A nanobody against a DUF2442 domain-containing protein

A phenylalanine in a loop is the landmark of this site on a DUF2442 domain-containing protein from Pseudomonadota. The site also takes in acidic side chains, a strand with backbone available for pairing, and several leucines. All structures and binding changes described here were predicted by computation, and none was measured.

Target sequence: MEGTEFMKTPQFTLTSVTPTLRASLLLAFADCEKFEVNLVDVITKLRSLKPLKEQALFMKARMGEFNDTVVWDDEGALELAADNLRAMGIEQAGGISHEFIIRWMYENELNLETAAIALGMSRRMVAYYRSGAKAVPRTVALACLGWRAVKLGRIDDQFALAA

Starting nanobody: QVQLQESGGGLVQAGGSLRLSCAASGSISNIYSMGWYRQAPGKQRELVAAIRRDGYAVYANSVKGRFTISRDNAANTVYLQMNSLKPEDTAVYYCNVILREEGGLILAYWGQGTQVTVSS

Here is the predicted structure of the unmutated complex.
Amino acid sequence: MEGTEFMKTPQFTLTSVTPTLRASLLLAFADCEKFEVNLVDVITKLRSLKPLKEQALFMKARMGEFNDTVVWDDEGALELAADNLRAMGIEQAGGISHEFIIRWMYENELNLETAAIALGMSRRMVAYYRSGAKAVPRTVALACLGWRAVKLGRIDDQFALAA
Amino acid sequence: QVQLQESGGGLVQAGGSLRLSCAASGSISNIYSMGWYRQAPGKQRELVAAIRRDGYAVYANSVKGRFTISRDNAANTVYLQMNSLKPEDTAVYYCNVILREEGGLILAYWGQGTQVTVSS
Repeated sequence: MEGTEFMKTPQFTLTSVTPTLRASLLLAFADCEKFEVNLVDVITKLRSLKPLKEQALFMKARMGEFNDTVVWDDEGALELAADNLRAMGIEQAGGISHEFIIRWMYENELNLETAAIALGMSRRMVAYYRSGAKAVPRTVALACLGWRAVKLGRIDDQFALAA
Repeated sequence: QVQLQESGGGLVQAGGSLRLSCAASGSISNIYSMGWYRQAPGKQRELVAAIRRDGYAVYANSVKGRFTISRDNAANTVYLQMNSLKPEDTAVYYCNVILREEGGLILAYWGQGTQVTVSS
């Protein structure tokens, strides 16, 4: 049983949610960052979100009970997590999100320790990128991709960095 | 594909206590939060308390200080300890479980409800 004390994640805590007539959300987070997230593709692809094609319903967007989701209904059928919404906003703006780090670690069976070794950085810095607490630099994303390419034998590992 | 087993409701005199339980089973590999809602006749369903996997809990103002939510993550079970019950707490109490699916989709599952009746 976990206690009532928990980690605070301002980067995934919403302070406001404003829907637009273009099926997008204007999101503000407790770390003072703001994003616009277009949801047209997600609504089209996910069958359970199909009701959000109705503009009147989409415009009912609000924050969930823990300020870490956006919700459109009272029954919990239309709700999206703020951390994924933030990742979508980052990626739609051309950036690299925490979801890239999460996926890279999962697909390569890496934990914080082995990912830190793979990238030549501290375990703490990998944790910051994976948690969304710090923006993922282009150099880190390239390191993840380069490590994978070496691991798969697509390029020569001149310095034995993927060993 | 989620099954919720509620128990613990009933009739109690004002000032008394009840403890509600709700056990989740089935396709429940990633429960995000668990909670209790209530609905009195002619009223909208309202949040009573909810608790995340990390233990962070929220309460309706009307029950704060009297009700305590807790969860056993290993058993996928949520509890609501209701103390100092008042007639206005009379309602059907619904357990809900919030699952997080891939891509950030949040799905809610609801129990059938258990009647709590507080006599004056």

Residues are numbered sequentially along each chain, without an antibody scheme. At the start, the binder's CDR2 gathered around target F66, while CDR3 made backbone hydrogen bonds to target G76, E79 and A81. Each step changed the reference, meaning the best binder up to that point, and was compared with it.

Y32F/A108P appeared to improve predicted binding greatly and became the reference. In CDR1, losing the hydroxyl ended a hydrogen bond to target D68, and the ring settled against target T69 and A81. In CDR3, proline, which has no amide hydrogen, lost the backbone bond to target G76 but stayed against it. The pose shifted, loosening contact around target F66 and bringing CDR3 onto target L46 and A77. Neither change could be credited alone.

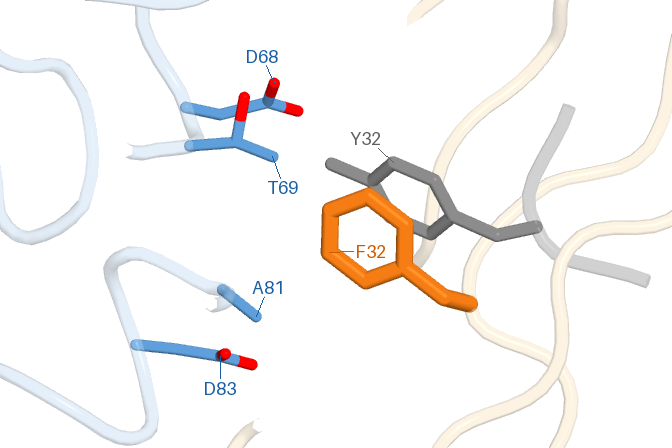
Y32F, with the old side chain gray, the new one orange, and target D68, T69, A81 and D83 blue. In every panel, a dashed line is a polar contact in that particular model; the discussion ignores those that don't recur across predictions.

It seemed that V58T/L107F left predicted affinity far lower. Binder V58 in CDR2 had rested on target F66, and binder L107 in CDR3 on target A77. The variant could not be placed reliably, so the effects of added polarity and added bulk could not be told apart.

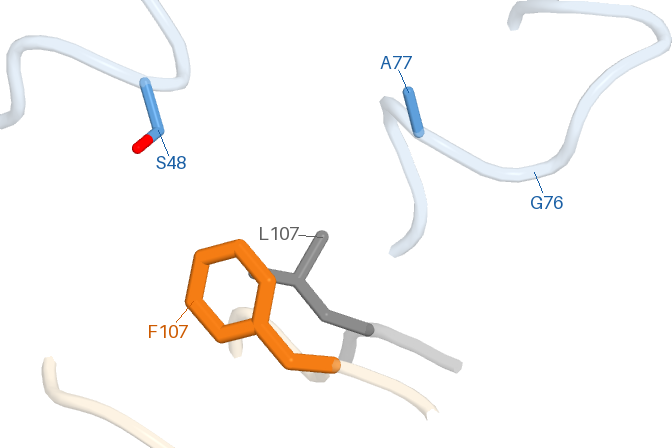
L107F beside target S48, G76 and A77.

For F32I/V58M, modelled binding was lower. In an altered pose, binder M58 reached target E65 as well as F66, but binder I32 only grazed target D68, whereas the ring had covered T69 and A81. Losing that flat surface may have outweighed the methionine's reach.

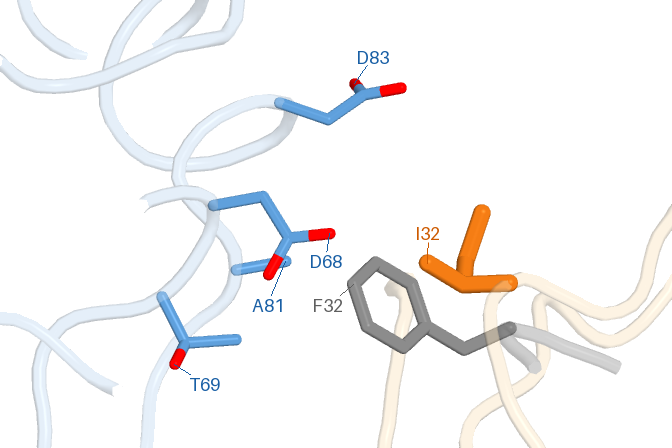
F32I beside target D68, T69, A81 and D83.

With R100H/L105I applied, expected binding was sharply reduced, and no dependable pose emerged. In CDR3, R100 had formed a salt bridge with target D83 and a hydrogen bond with N84, while binder L105 had lain against target L80. A shorter, mostly neutral histidine would struggle to replace that arginine, although the isoleucine may also have contributed.

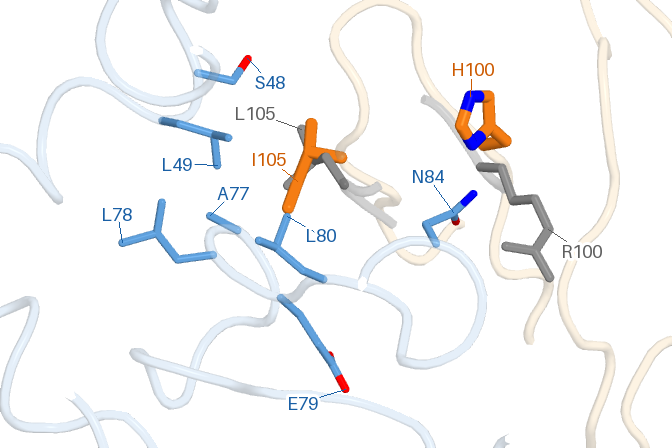
R100H/L105I laid onto the earlier pose, with target L49, E79, L80 and N84.

V58I/G103L appeared to improve computed binding and was carried forward. Binder I58 kept target F66 and added E65. In CDR3, leucine met target K45 and L46 where glycine had hardly made contact. Binder Y56 also regained target F66, and binder L105 gained target L46 and L49, suggesting that more nonpolar surface was buried at both ends of the site.

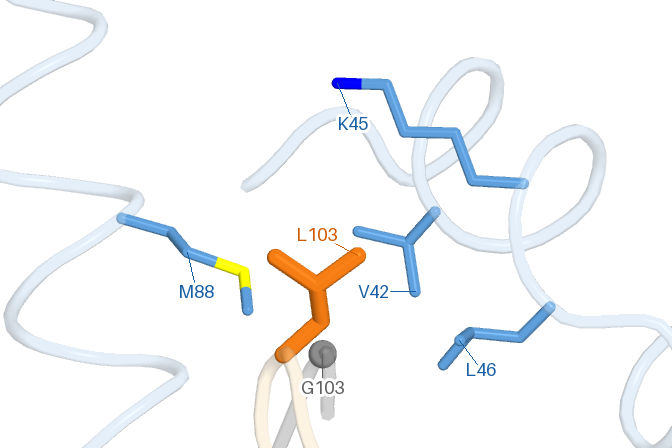
G103L beside target V42, K45, L46 and M88.

It seemed that E102M/G104M left modelled affinity much lower. The pose moved, taking binder residue 102 from target L46 to target Y106. Binder M104 lost the glycine's backbone bond to target A81 and merely brushed N84, while binder L103 came away from target K45 and L46. A long side chain at 104 may have displaced the loop.

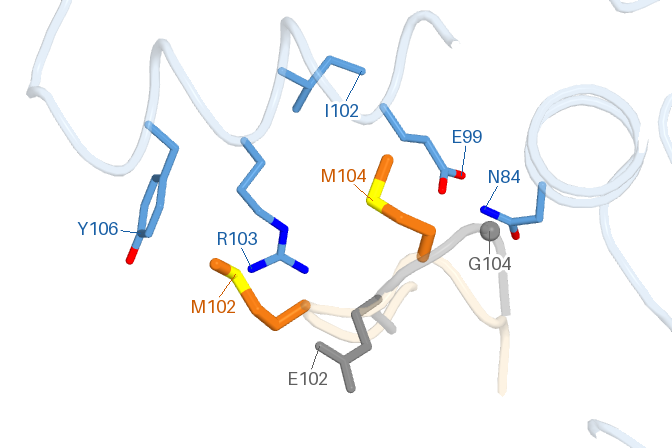
E102M/G104M with target N84, I102, R103 and Y106, the old binder laid onto the new pose.

For L105D/P108I, predicted binding was far lower, with no trustworthy placement. Binder L105 had nestled among target L46, L49 and L80, where burying a carboxylate would probably be costly. Replacing binder P108, next to target G76, also removed a constraint on the backbone.

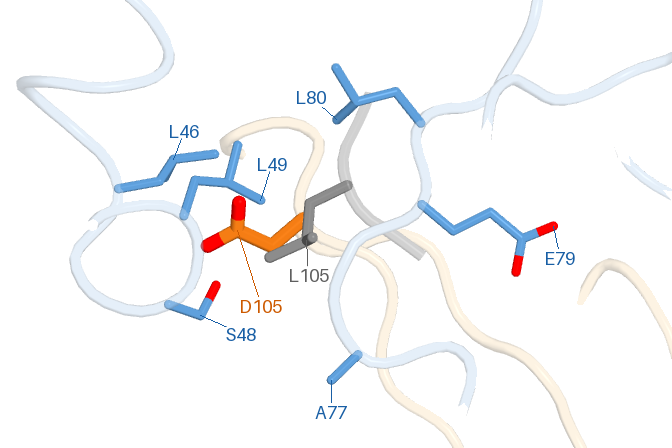
L105D laid onto the earlier pose, with target L46, L49 and L80.

With E102W/L107I applied, computed binding was greatly reduced. The tryptophan added target K45 to the existing L46 contact, but the isoleucine lost target A77 and found no lasting partner. The pose shifted and binder F32 left target A81, so the larger ring's reach apparently did not offset the disruption elsewhere.

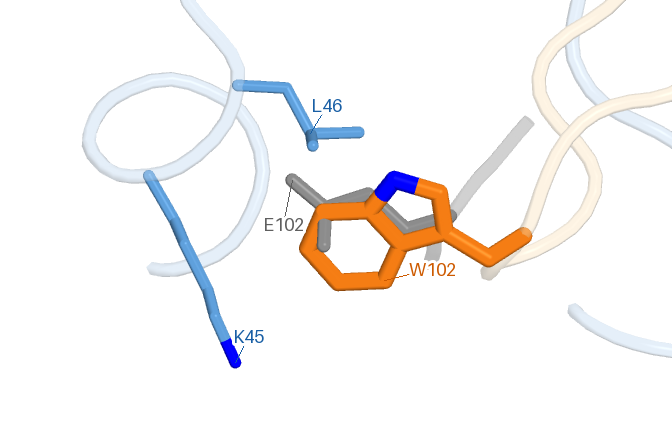
E102W beside target K45 and L46.

I58S/L103Y appeared to have little effect on predicted binding, and the reference stood. The tyrosine kept target K45 and L46 and extended to V42, while the serine kept target F66 but lost E65. Binder L47 replaced binder Y56 against target F66, and binder L107 left target A77. Gains and losses may have cancelled.

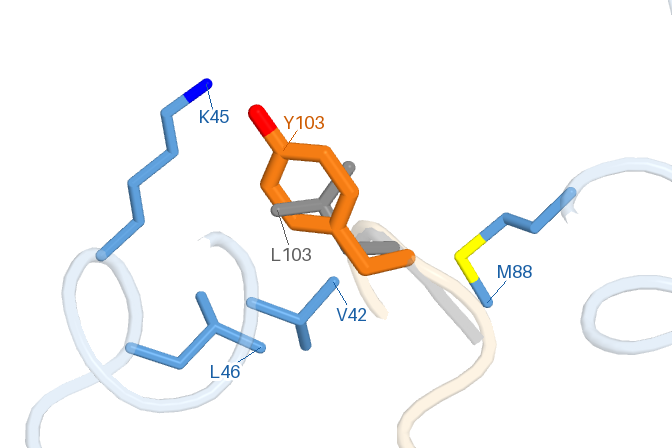
L103Y beside target V42, K45, L46 and M88.

It seemed that Y56F/I106L left expected affinity about where it was, and it was not adopted. In CDR2, F56 reached target T4 and E5 as well as F66. In CDR3, L106 preserved the backbone bond to target E79 and added L80 and A81 to its contacts. Binder E102 gained a salt bridge to target K45, binder L103 traded that lysine for target M88, and binder L107 lost target A77. The broader contact brought no evident benefit.

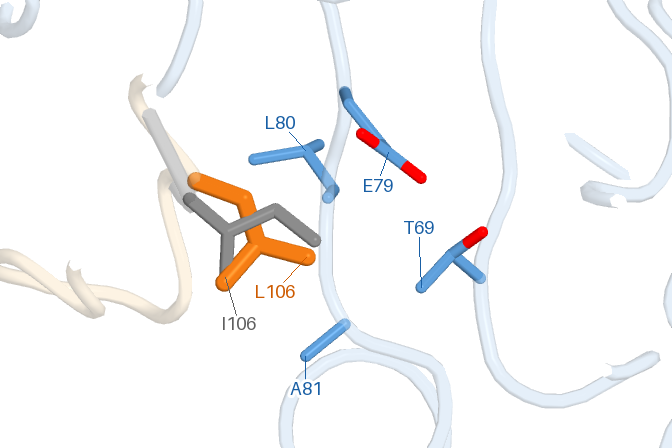
I106L beside target T69, E79, L80 and A81.

For Y56M/L105I, modelled binding was much lower. The methionine still touched target F66, and the isoleucine still touched target L46, L49 and L80. Only the contact between binder L103 and target K45 disappeared, so the contacts did not explain a drop this large.

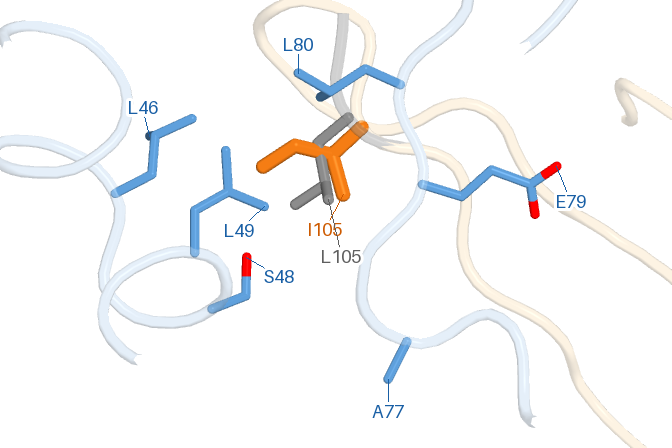
L105I beside target L46, L49 and L80.

With Y56R/I106L applied, predicted binding was enhanced, giving a new reference. The arginine stayed on target F66, reached F6 and formed a salt bridge with D68. Binder L106 again added target L80 and A81, binder L103 gained target M88, and binder L107 left target A77. This variant differed from Y56F/I106L only at 56, which singled out arginine over phenylalanine, plausibly because its charge complemented target D68.

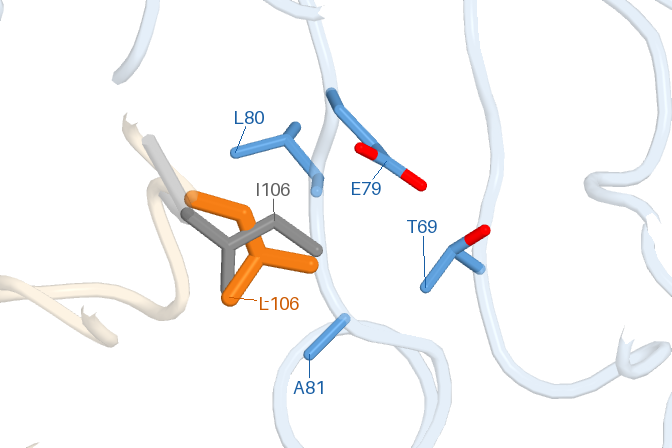
I106L with target T69, E79, L80 and A81 around it.

A57T/L103F appeared to make little difference to computed binding and was not kept. Binder residue 57 in CDR2 remained at the fringe, skimming target G3 and F66. The phenylalanine met target V42, K45 and L46, where leucine had met L46 and M88. As with tyrosine earlier, this patch seemed to accept a ring without rewarding it.

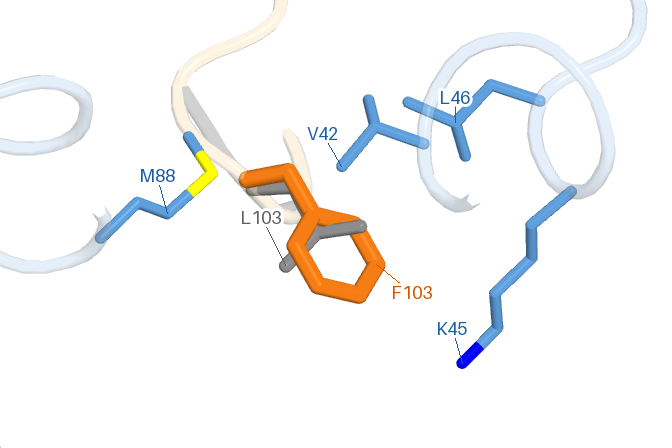
L103F beside target V42, K45, L46 and M88.

It seemed that R52I/A57V left predicted affinity lower. In CDR2, I52 kept contact with target F66 but lost the salt bridge to D68, and binder R56 lost its bridge too. Binder V57 had no stable partner, and binder I58 left target E65. New contacts, including binder R53 with target F12, apparently could not make up for the lost charge pairing.

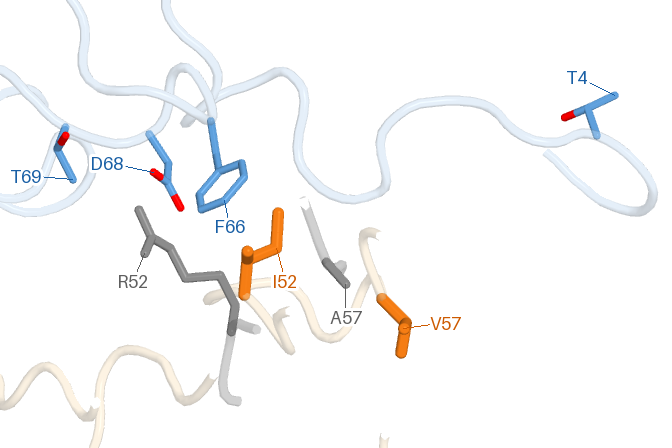
R52I/A57V beside target T4, F66, D68 and T69.

For F32L/L105V, expected binding was lower. Binder L32 no longer held target T69 and A81, and the shorter V105 kept target L49 and L80 but missed L46. Binder L103 and L106 lost target M88 and L80, respectively. Although binder R56 gained a hydrogen bond to the backbone of target F66, the smaller side chains probably left the interface underfilled.

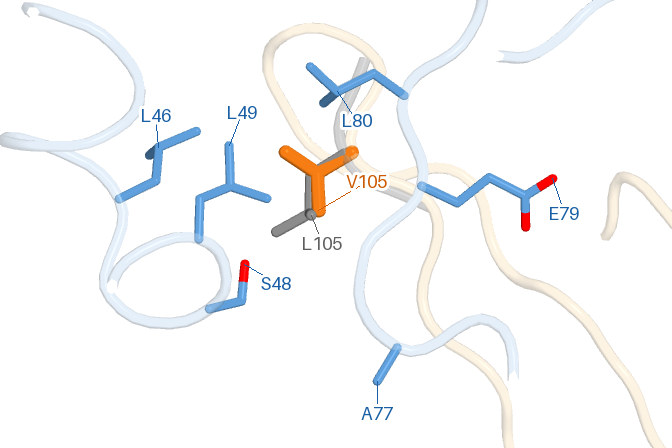
L105V beside target L46, L49 and L80.

With F32P/G104S applied, modelled binding was severely reduced. The serine retained the backbone bond to target A81 and added contact with L80, N84 and L85, but the proline lost the ring's contacts and binder L103 left target M88. The missing ring, a distorted CDR1 or crowding at binder position 104 could each have been responsible.

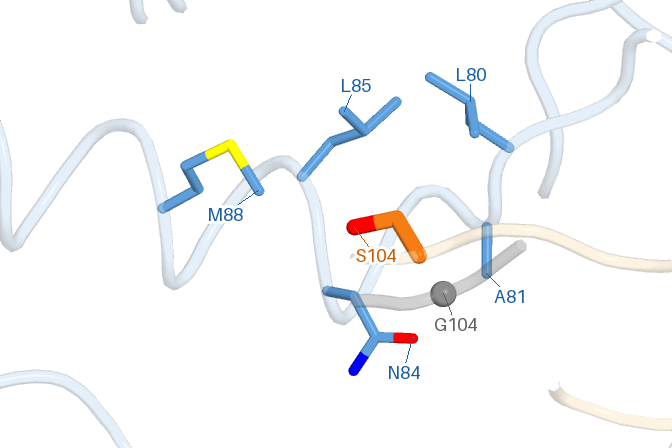
G104S beside target L80, A81, N84, L85 and M88.

The best design overall was the reference established by Y56R/I106L. It carried Y32F/Y56R/V58I/G103L/I106L/A108P and was predicted to bind far better than the start, with a confidently modelled interface.

Final sequence: QVQLQESGGGLVQAGGSLRLSCAASGSISNIFSMGWYRQAPGKQRELVAAIRRDGRAIYANSVKGRFTISRDNAANTVYLQMNSLKPEDTAVYYCNVILREELGLLLPYWGQGTQVTVSS

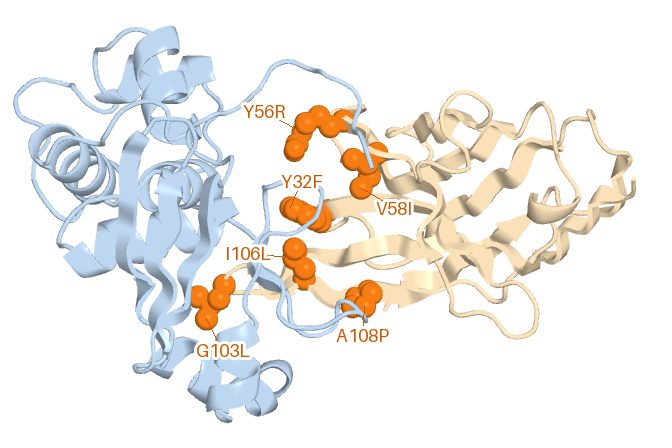
The final complex, with the target pale blue, the binder pale orange and the side chains that differ from the start as orange spheres.

The predictions favored a binder that surrounded target F66 with CDR2 side chains and answered the site's acids with arginine: binder R52 and R56 for target D68, and binder R100 for target D83. They favored a CDR3 whose backbone paired with target A81 and E79 through binder G104 and L106, with leucine at 105 among target L46, L49 and L80. Phenylalanine at binder 32, over target T69 and A81, was favored together with proline at 108. There was more latitude at binder 103, where leucine or an aromatic ring served, and apparently at 58.

The predictions argued against replacing binder F32 or L105, even with similar hydrophobic residues, adding a side chain at 104, altering E102 or L107, or removing R52 or R100. Every variant that did so fared worse, but each carried a second change, so these cautions are firmest at 32 and 105, where the pattern recurred most often.